Side-chain substitutions in a minibinder against a YkgJ family protein

The target was a YkgJ family cysteine cluster protein from unclassified Candidatus Bathyarchaeota. Its binding site lay mainly on loops, which a 70-residue minibinder met with its first two helices. Nothing here was measured in an experiment: all structures and effects on binding were computed predictions.

Target sequence: MPRKAESKREDNFFGVCSRCKTSFGCCLGTRPPITQQRRKTIEEYLRNRGSQPVNAFSETEYIFPRENLKGYCIFHDMKTRECLIHSVKPETCVAGPITFDINRKTKKIEWHVKMEQICQLAGTVYDNKKALEQHLRSAKKEILTLVRELDAASLKAILKKDEPETFKIGEDTVEEGILDKLE

Starting binder sequence: DAEFDRQLDEIDEQVAREDDPIYFEVRDRISREYRARSARGGGLSAAERREILRLAREAYREARERQRAR

Predicted starting complex, target first:
Amino acid sequence: MPRKAESKREDNFFGVCSRCKTSFGCCLGTRPPITQQRRKTIEEYLRNRGSQPVNAFSETEYIFPRENLKGYCIFHDMKTRECLIHSVKPETCVAGPITFDINRKTKKIEWHVKMEQICQLAGTVYDNKKALEQHLRSAKKEILTLVRELDAASLKAILKKDEPETFKIGEDTVEEGILDKLE
Amino acid sequence: DAEFDRQLDEIDEQVAREDDPIYFEVRDRISREYRARSARGGGLSAAERREILRLAREAYREARERQRAR
Repeated sequence: MPRKAESKREDNFFGVCSRCKTSFGCCLGTRPPITQQRRKTIEEYLRNRGSQPVNAFSETEYIFPRENLKGYCIFHDMKTRECLIHSVKPETCVAGPITFDINRKTKKIEWHVKMEQICQLAGTVYDNKKALEQHLRSAKKEILTLVRELDAASLKAILKKDEPETFKIGEDTVEEGILDKLE
Repeated sequence: DAEFDRQLDEIDEQVAREDDPIYFEVRDRISREYRARSARGGGLSAAERREILRLAREAYREARERQRAR
């Protein structure tokens, strides 16, 4: 039996991300926002694995995973460069390298891709139209879930963040309920 | 270089094992120091590595003293 389990993960984004060696990787200083529900899911996942870091999240401006002494997300394994919570990672981590902004004047949510110096995998996603389209649908779903469920203060705090250089790749009409949070 | 990473990781592992809010400031403070110095590229100088380790040990000791006094 040539296929015994361990190799079945080679072709997902997780496998590609584990080979990423940039010093600025997507787990350094990113502070990805999460919903209360995703926090609970992550905590349950960790509990089921015999780990229960009660104080894993900061709530200073919005909910995000705490960072280790080097500024990496505490769920980033410094040795393997893998995410310890990959199957339940934050919404924006699922969406990466896709990110977003909300333009209050045009009432649009804008879809962006991070520059290659920030995420070396962005070029791969950007250059393959079918892969980009498939990933973009998934990314939009994750990001829209996030913005719908975040409270107004958290959403405003996230939108104030200066993002690294990105390329805009599209936009959609934003739901009125989301716009109401930004007033 | 490798020794610096090992020593800093050991302190971080101890902070993680404590899993106590008193130690949040240790990670917050030291990560700011580390990122500020490493953001320019080219890595950390030997002097910068020594200073970060000194600060990390001091912060950890102070947090431990506060924990014990509680």

In the starting model, binder residues Leu8, Ile11 and Asp12 of helix 1 and Arg27, Ile30 and Ser31 of helix 2 gathered around target Leu69. The neighbouring target Lys70 formed salt bridges with binder Asp5 and Asp9 and lay against binder Leu8 and Tyr34. Each round altered the best binder so far, called the parent sequence, and was judged against it.

Round 1. The combination of Phe24→Leu, Arg35→Tyr and Leu44→Phe was predicted to be very harmful. In helix 2, Phe24 had rested against target Asn55 and Arg66, and Arg35 against target Leu28, while the loop residue Leu44 had no stable contact. Although the change removed a positive charge near target Arg31, the variant could not be placed reliably on the target. No substitution could be blamed individually, and all were discarded.

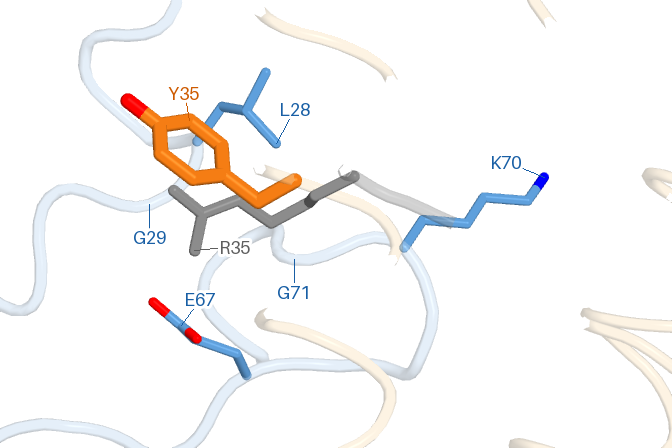
Arg35→Tyr is shown near target Leu28, Glu67 and Lys70, with the old side chain gray, the new one orange and target residues blue. In every panel, a dashed line is a polar contact in that particular model; the text follows the consensus of the predictions, so the two can differ.

Round 2. Arg27→Gln, in helix 2, was predicted to be helpful and entered the parent sequence. Glutamine lay against target Asn68 and Leu69 as arginine had, while binder Asp9 lost its salt bridge to target Lys70. A shorter, neutral side chain may have better suited a site already rich in positive charge, although the contacts alone did not explain the gain.

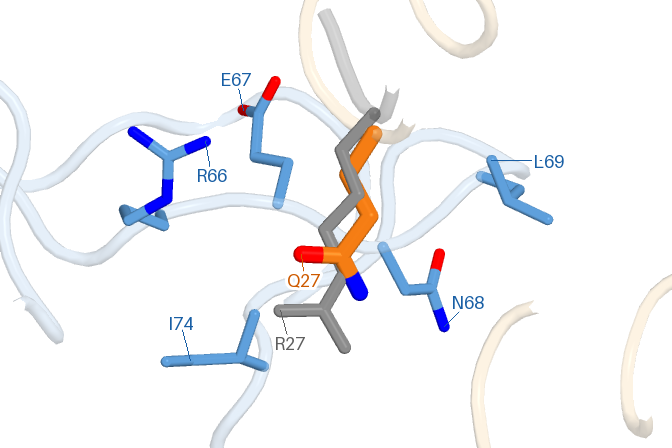
Arg27→Gln is shown with target Arg66, Glu67, Asn68 and Leu69.

Round 3. The prediction for Asp19→Tyr was harmful, so aspartate stayed. From the loop between the binder's first two helices, it had touched target Val54 and hydrogen-bonded to that residue's backbone. The bulkier tyrosine found no lasting partner, and the binder shifted. New contacts, from the backbone of binder Ala16 to target Arg66 and from binder Gln27 to target Glu67, apparently did not compensate.

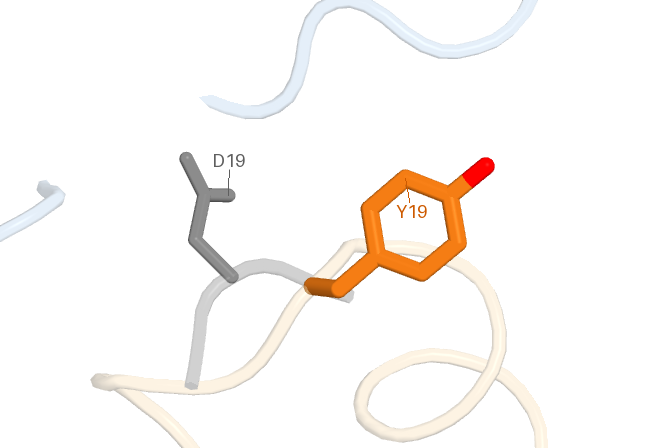
Asp19→Tyr is shown with the old binder superimposed on the new pose.

Round 4. Ile30→Pro was predicted to be severely harmful and was dropped. Isoleucine had given target Leu69 a hydrophobic neighbour, and with proline no dependable binding arrangement emerged. Proline lacks the backbone amide hydrogen that helical hydrogen bonds require, so it probably disturbed helix 2 as well as removing that packing.

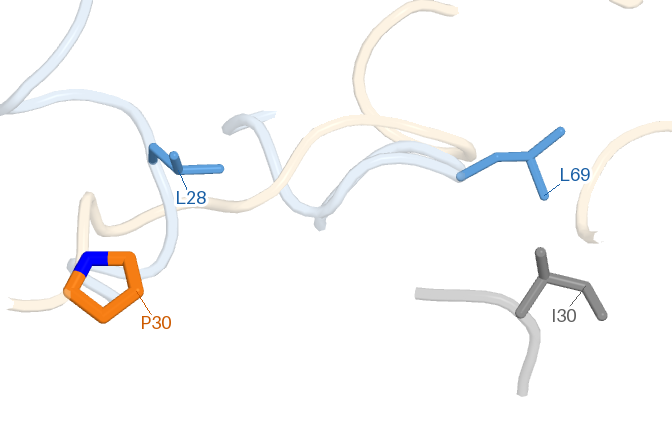
Ile30→Pro is overlaid on the earlier design's pose beside target Leu28 and Leu69.

Round 5. With Asp19→Gln, the predicted effect was strongly harmful, and the parent sequence stood. Glutamine only grazed target Gln52 and Val54 and lost aspartate's hydrogen bond to the Val54 backbone, though binder Asp9 regained its salt bridge to target Lys70. Together with the tyrosine result, this suggested that the binder's loop favored aspartate's short reach or negative charge.

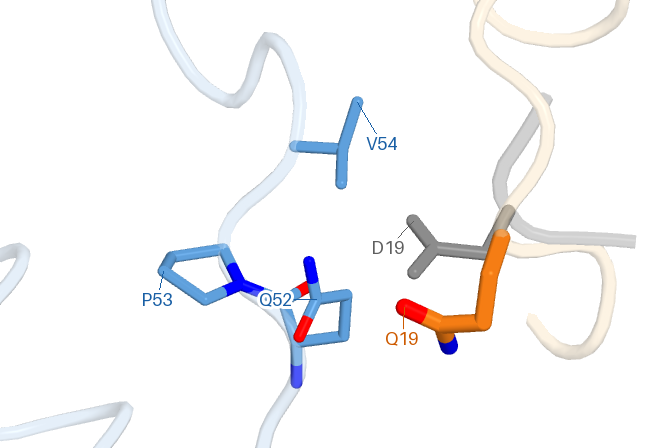
Asp19→Gln appears beside target Gln52, Pro53 and Val54.

Round 6. In helix 1, Glu13→His was predicted to be harmful and was not kept. Glutamate had only brushed target Lys79, and histidine made no consistent contact. The binder moved, bringing its Phe24 against target Ser58 and its Asp28 into a salt bridge with target Arg31. Losing a negative charge near lysine may have mattered, but the contacts gave no clear explanation.

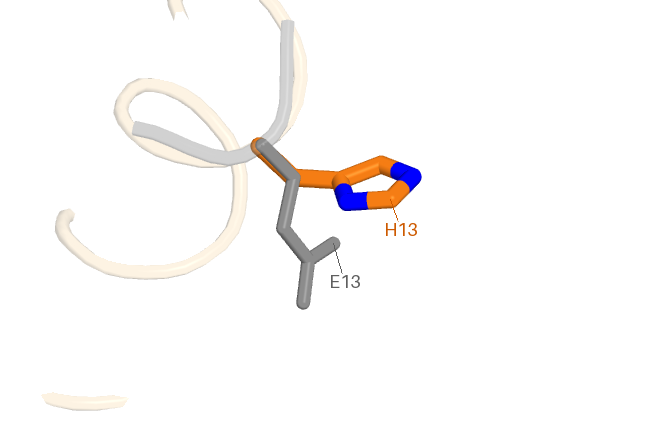
Glu13→His is shown with the old binder laid over the new pose.

Round 7. Asp12→Leu, also in helix 1, was rejected after being predicted to be very harmful. Aspartate had sat against target Asn68 and Leu69 and hydrogen-bonded to the Leu69 backbone, whereas the variant had no convincing placement. A leucine side chain cannot make that bond. The likely lesson was that even a hydrophobic target residue can need a polar partner for its backbone.

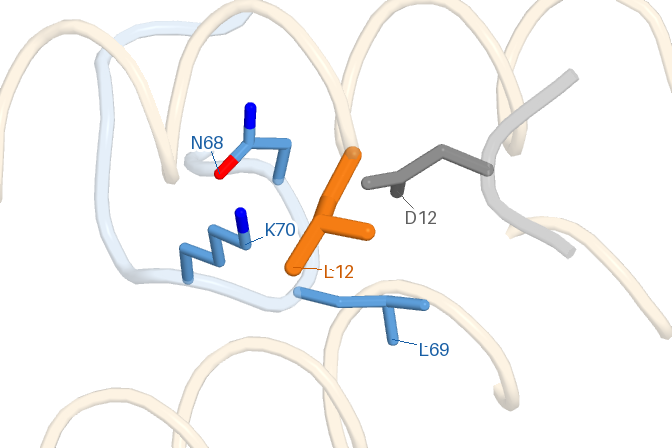
Asp12→Leu is overlaid on the earlier design's pose near target Asn68, Leu69 and Lys70.

Round 8. Asp12→Glu was predicted to be helpful, and this variant became the parent sequence. Glutamate preserved the charge, the contact with target Leu69 and the hydrogen bond to its backbone, but no longer lay against target Asn68. The binder shifted, and its Phe24 left target Asn55 and Arg66. The backbone of binder Ala16 now hydrogen-bonded to both, and that of binder Arg17 to Asn55. Glutamate's extra methylene plausibly allowed this new seating while maintaining the original bond.

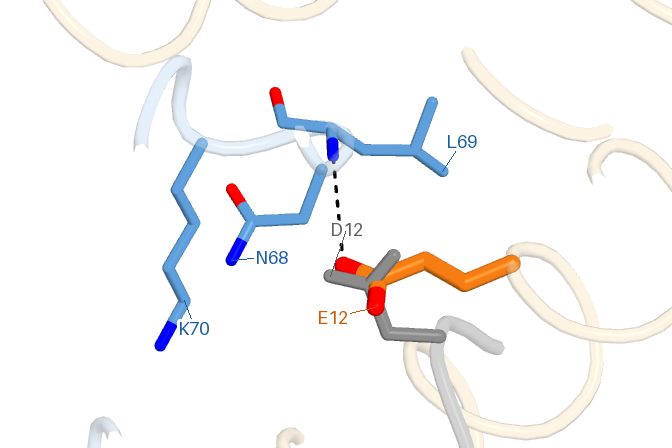
Asp12→Glu is shown with target Asn68, Leu69 and Lys70.

Round 9. For Val26→Thr, in helix 2, the predicted effect was highly harmful, and valine was retained. It had made only glancing contact with target Leu69, yet the threonine variant could not be positioned with confidence. The interface did not account for so large an effect. Threonine is similar in shape but polar, so it may have upset the binder's own hydrophobic packing.

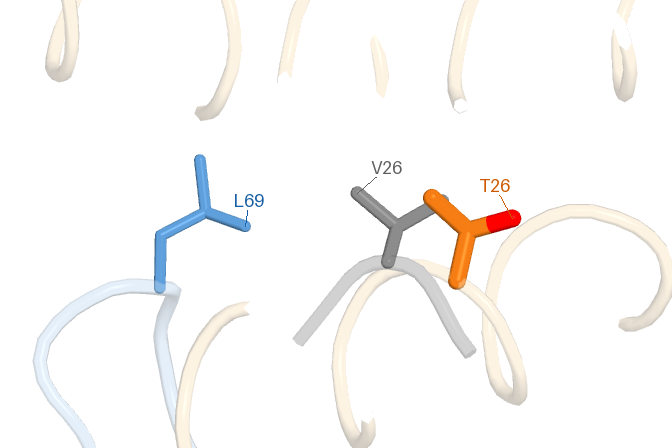
Val26→Thr appears next to target Leu69.

Round 10. Together, Pro21→Ala, Phe24→Leu and Ser38→Thr were predicted to be helpful, and all three helix 2 substitutions were carried forward. Positions 21 and 38 had no persistent target contact before or after. Phe24 had lain against target Ser58, Thr60 and Phe64, while the smaller leucine touched only Thr60. Binder Asp20 gained hydrogen bonds to the side chain and backbone of target Thr60, and binder Glu12 settled against target Asn68. Less bulk at 24 or the loss of proline at 21 might have let Asp20 approach, but the effects were not separated.

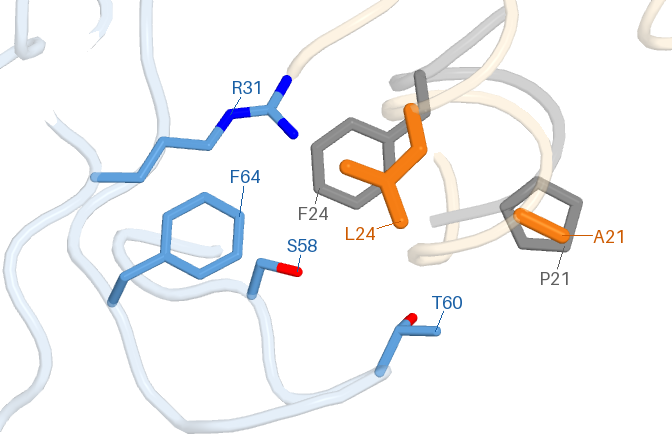
Phe24→Leu and Pro21→Ala are shown with target Arg31, Ser58, Thr60 and Phe64.

Round 11. Ser31→Val was predicted to be harmless but offered no clear gain, so serine remained. In helix 2, its backbone had hydrogen-bonded to the backbone of target Leu69. Valine instead packed against target Leu69 and Gly71, and this nonpolar contact may have roughly offset the missing bond.

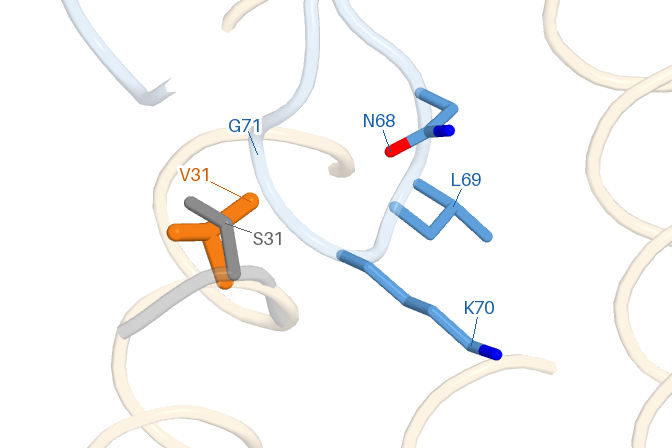
Ser31→Val appears with target Asn68, Leu69, Lys70 and Gly71.

Round 12. Leu8→Ile, Glu18→Pro and Tyr23→Phe were jointly predicted to be very harmful and were set aside. Leu8 had nestled against target Leu69 and Lys70, and the backbone of loop residue Glu18 had hydrogen-bonded to target Arg66. Tyr23, in helix 2, had lain against that arginine and hydrogen-bonded to the backbone of target Glu67. No reliable complex emerged for the variant. Altered branching at 8, a constrained backbone at 18 or the missing hydroxyl at 23 could each have contributed.

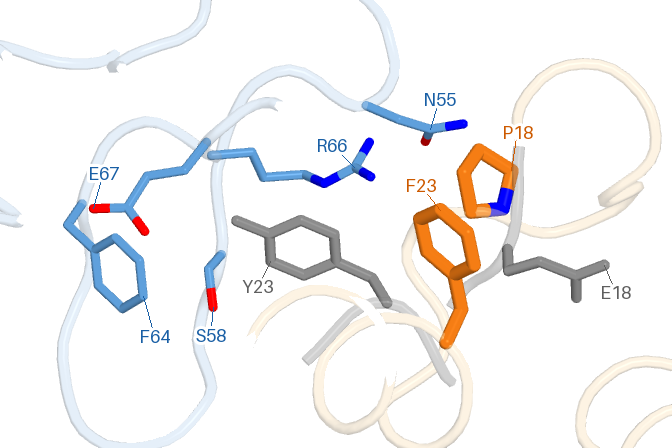
Tyr23→Phe and Glu18→Pro are shown near target Asn55, Phe64, Arg66 and Glu67.

Round 13. Near the start of helix 1, Asp5→Thr was predicted to be harmless, leaving the parent sequence unchanged. Neutral threonine gave up the salt bridge to target Lys70 and made no steady contact in its place. That ion pair apparently contributed little, as is common when water competes for the charges.

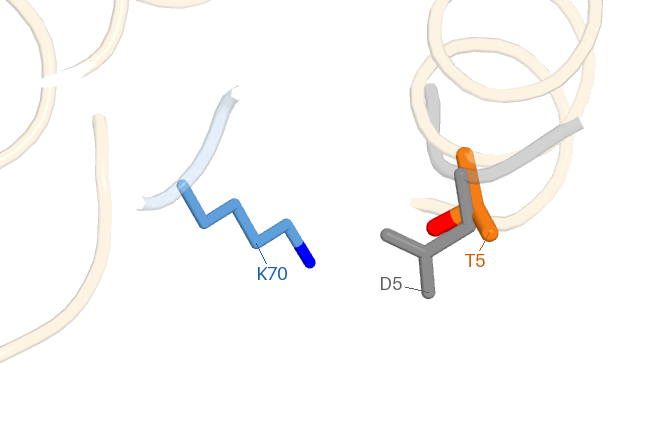
Asp5→Thr is shown beside target Lys70.

Round 14. Leu8→Tyr came out as severely harmful in the prediction and was discarded. Where leucine had fitted against target Leu69 and Lys70, tyrosine held no stable contact. The binder shifted, losing the salt bridge from its Asp5 to target Lys70 and the hydrogen bonds from its Asp20 to target Thr60. The ring was probably too large for this spot, with consequences across the interface.

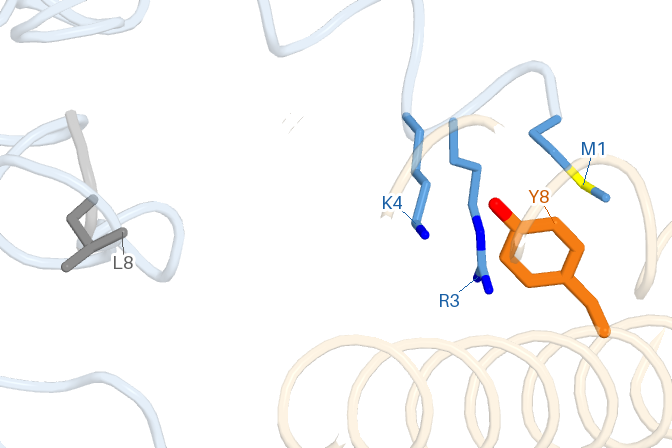
Leu8→Tyr is shown near target Met1, Arg3 and Lys4, with the old binder superimposed on the new pose.

Round 15. Tyr23→Trp was predicted to be strongly harmful, so tyrosine stayed. Tryptophan lay against target Phe64, Arg66 and Glu67 but lacked tyrosine's hydrogen bond to the Glu67 backbone. As the binder moved, its Asp20 lost hydrogen bonds to target Ser58 and Thr60, and its Ile30 left target Leu69. The larger ring seemed to gain local packing at the expense of the wider fit.

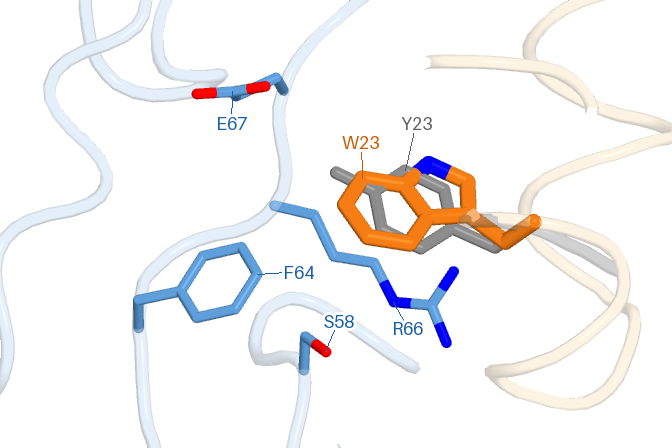
Tyr23→Trp appears with target Ser58, Phe64, Arg66 and Glu67.

The best design overall carried Asp12→Glu, Pro21→Ala, Phe24→Leu, Arg27→Gln and Ser38→Thr. It was predicted to be a far better binder than the starting design, and its interface was modelled with confidence.

Final binder sequence: DAEFDRQLDEIEEQVAREDDAIYLEVQDRISREYRARTARGGGLSAAERREILRLAREAYREARERQRAR

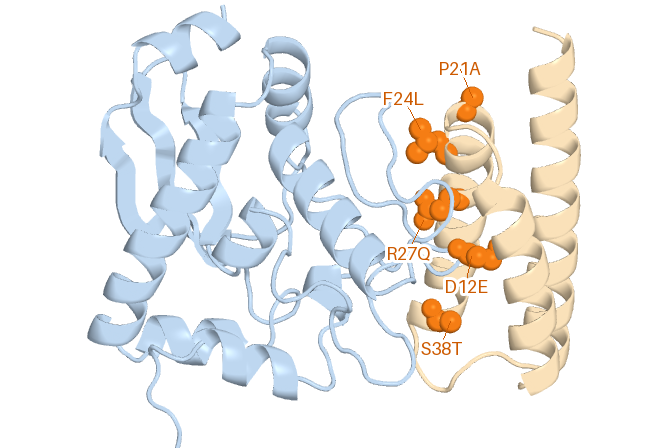
The whole final complex is shown with the target pale blue, the binder pale orange and side chains that differ from the start as orange spheres.

The predictions favored a binder that surrounded target Leu69 with aliphatic side chains, namely Leu8, Ile11 and Ile30, while satisfying the nearby target backbone. For that polar role, binder position 12 did best with glutamate, and position 23 with tyrosine. Glutamine was preferred to arginine at 27, and in the final model it hydrogen-bonded to target Arg31 and the backbone of target Asn68.

Short acidic side chains supported the rest of the modelled interface. Binder Asp20 hydrogen-bonded to the target loop from Ser58 to Thr60 and paired with target Arg66, while binder Asp28 paired with target Arg31, though neither was varied. The binder's backbone from Ala16 to Glu18 engaged target Asn55 and Arg66, and aspartate was favored at the adjacent position 19. Binder Ala21, Leu24 and Thr38 were supported only as a group.

The binder tolerated threonine at 5 and valine at 31. The predictions argued against larger aromatic side chains at 8 and 23, leucine at 12, histidine at 13, tyrosine or glutamine at 19, threonine at 26 and proline at 30. Overall, they favored compact hydrophobic packing around target Leu69, flanked by polar side chains of a length that reached the backbone of the target's loops.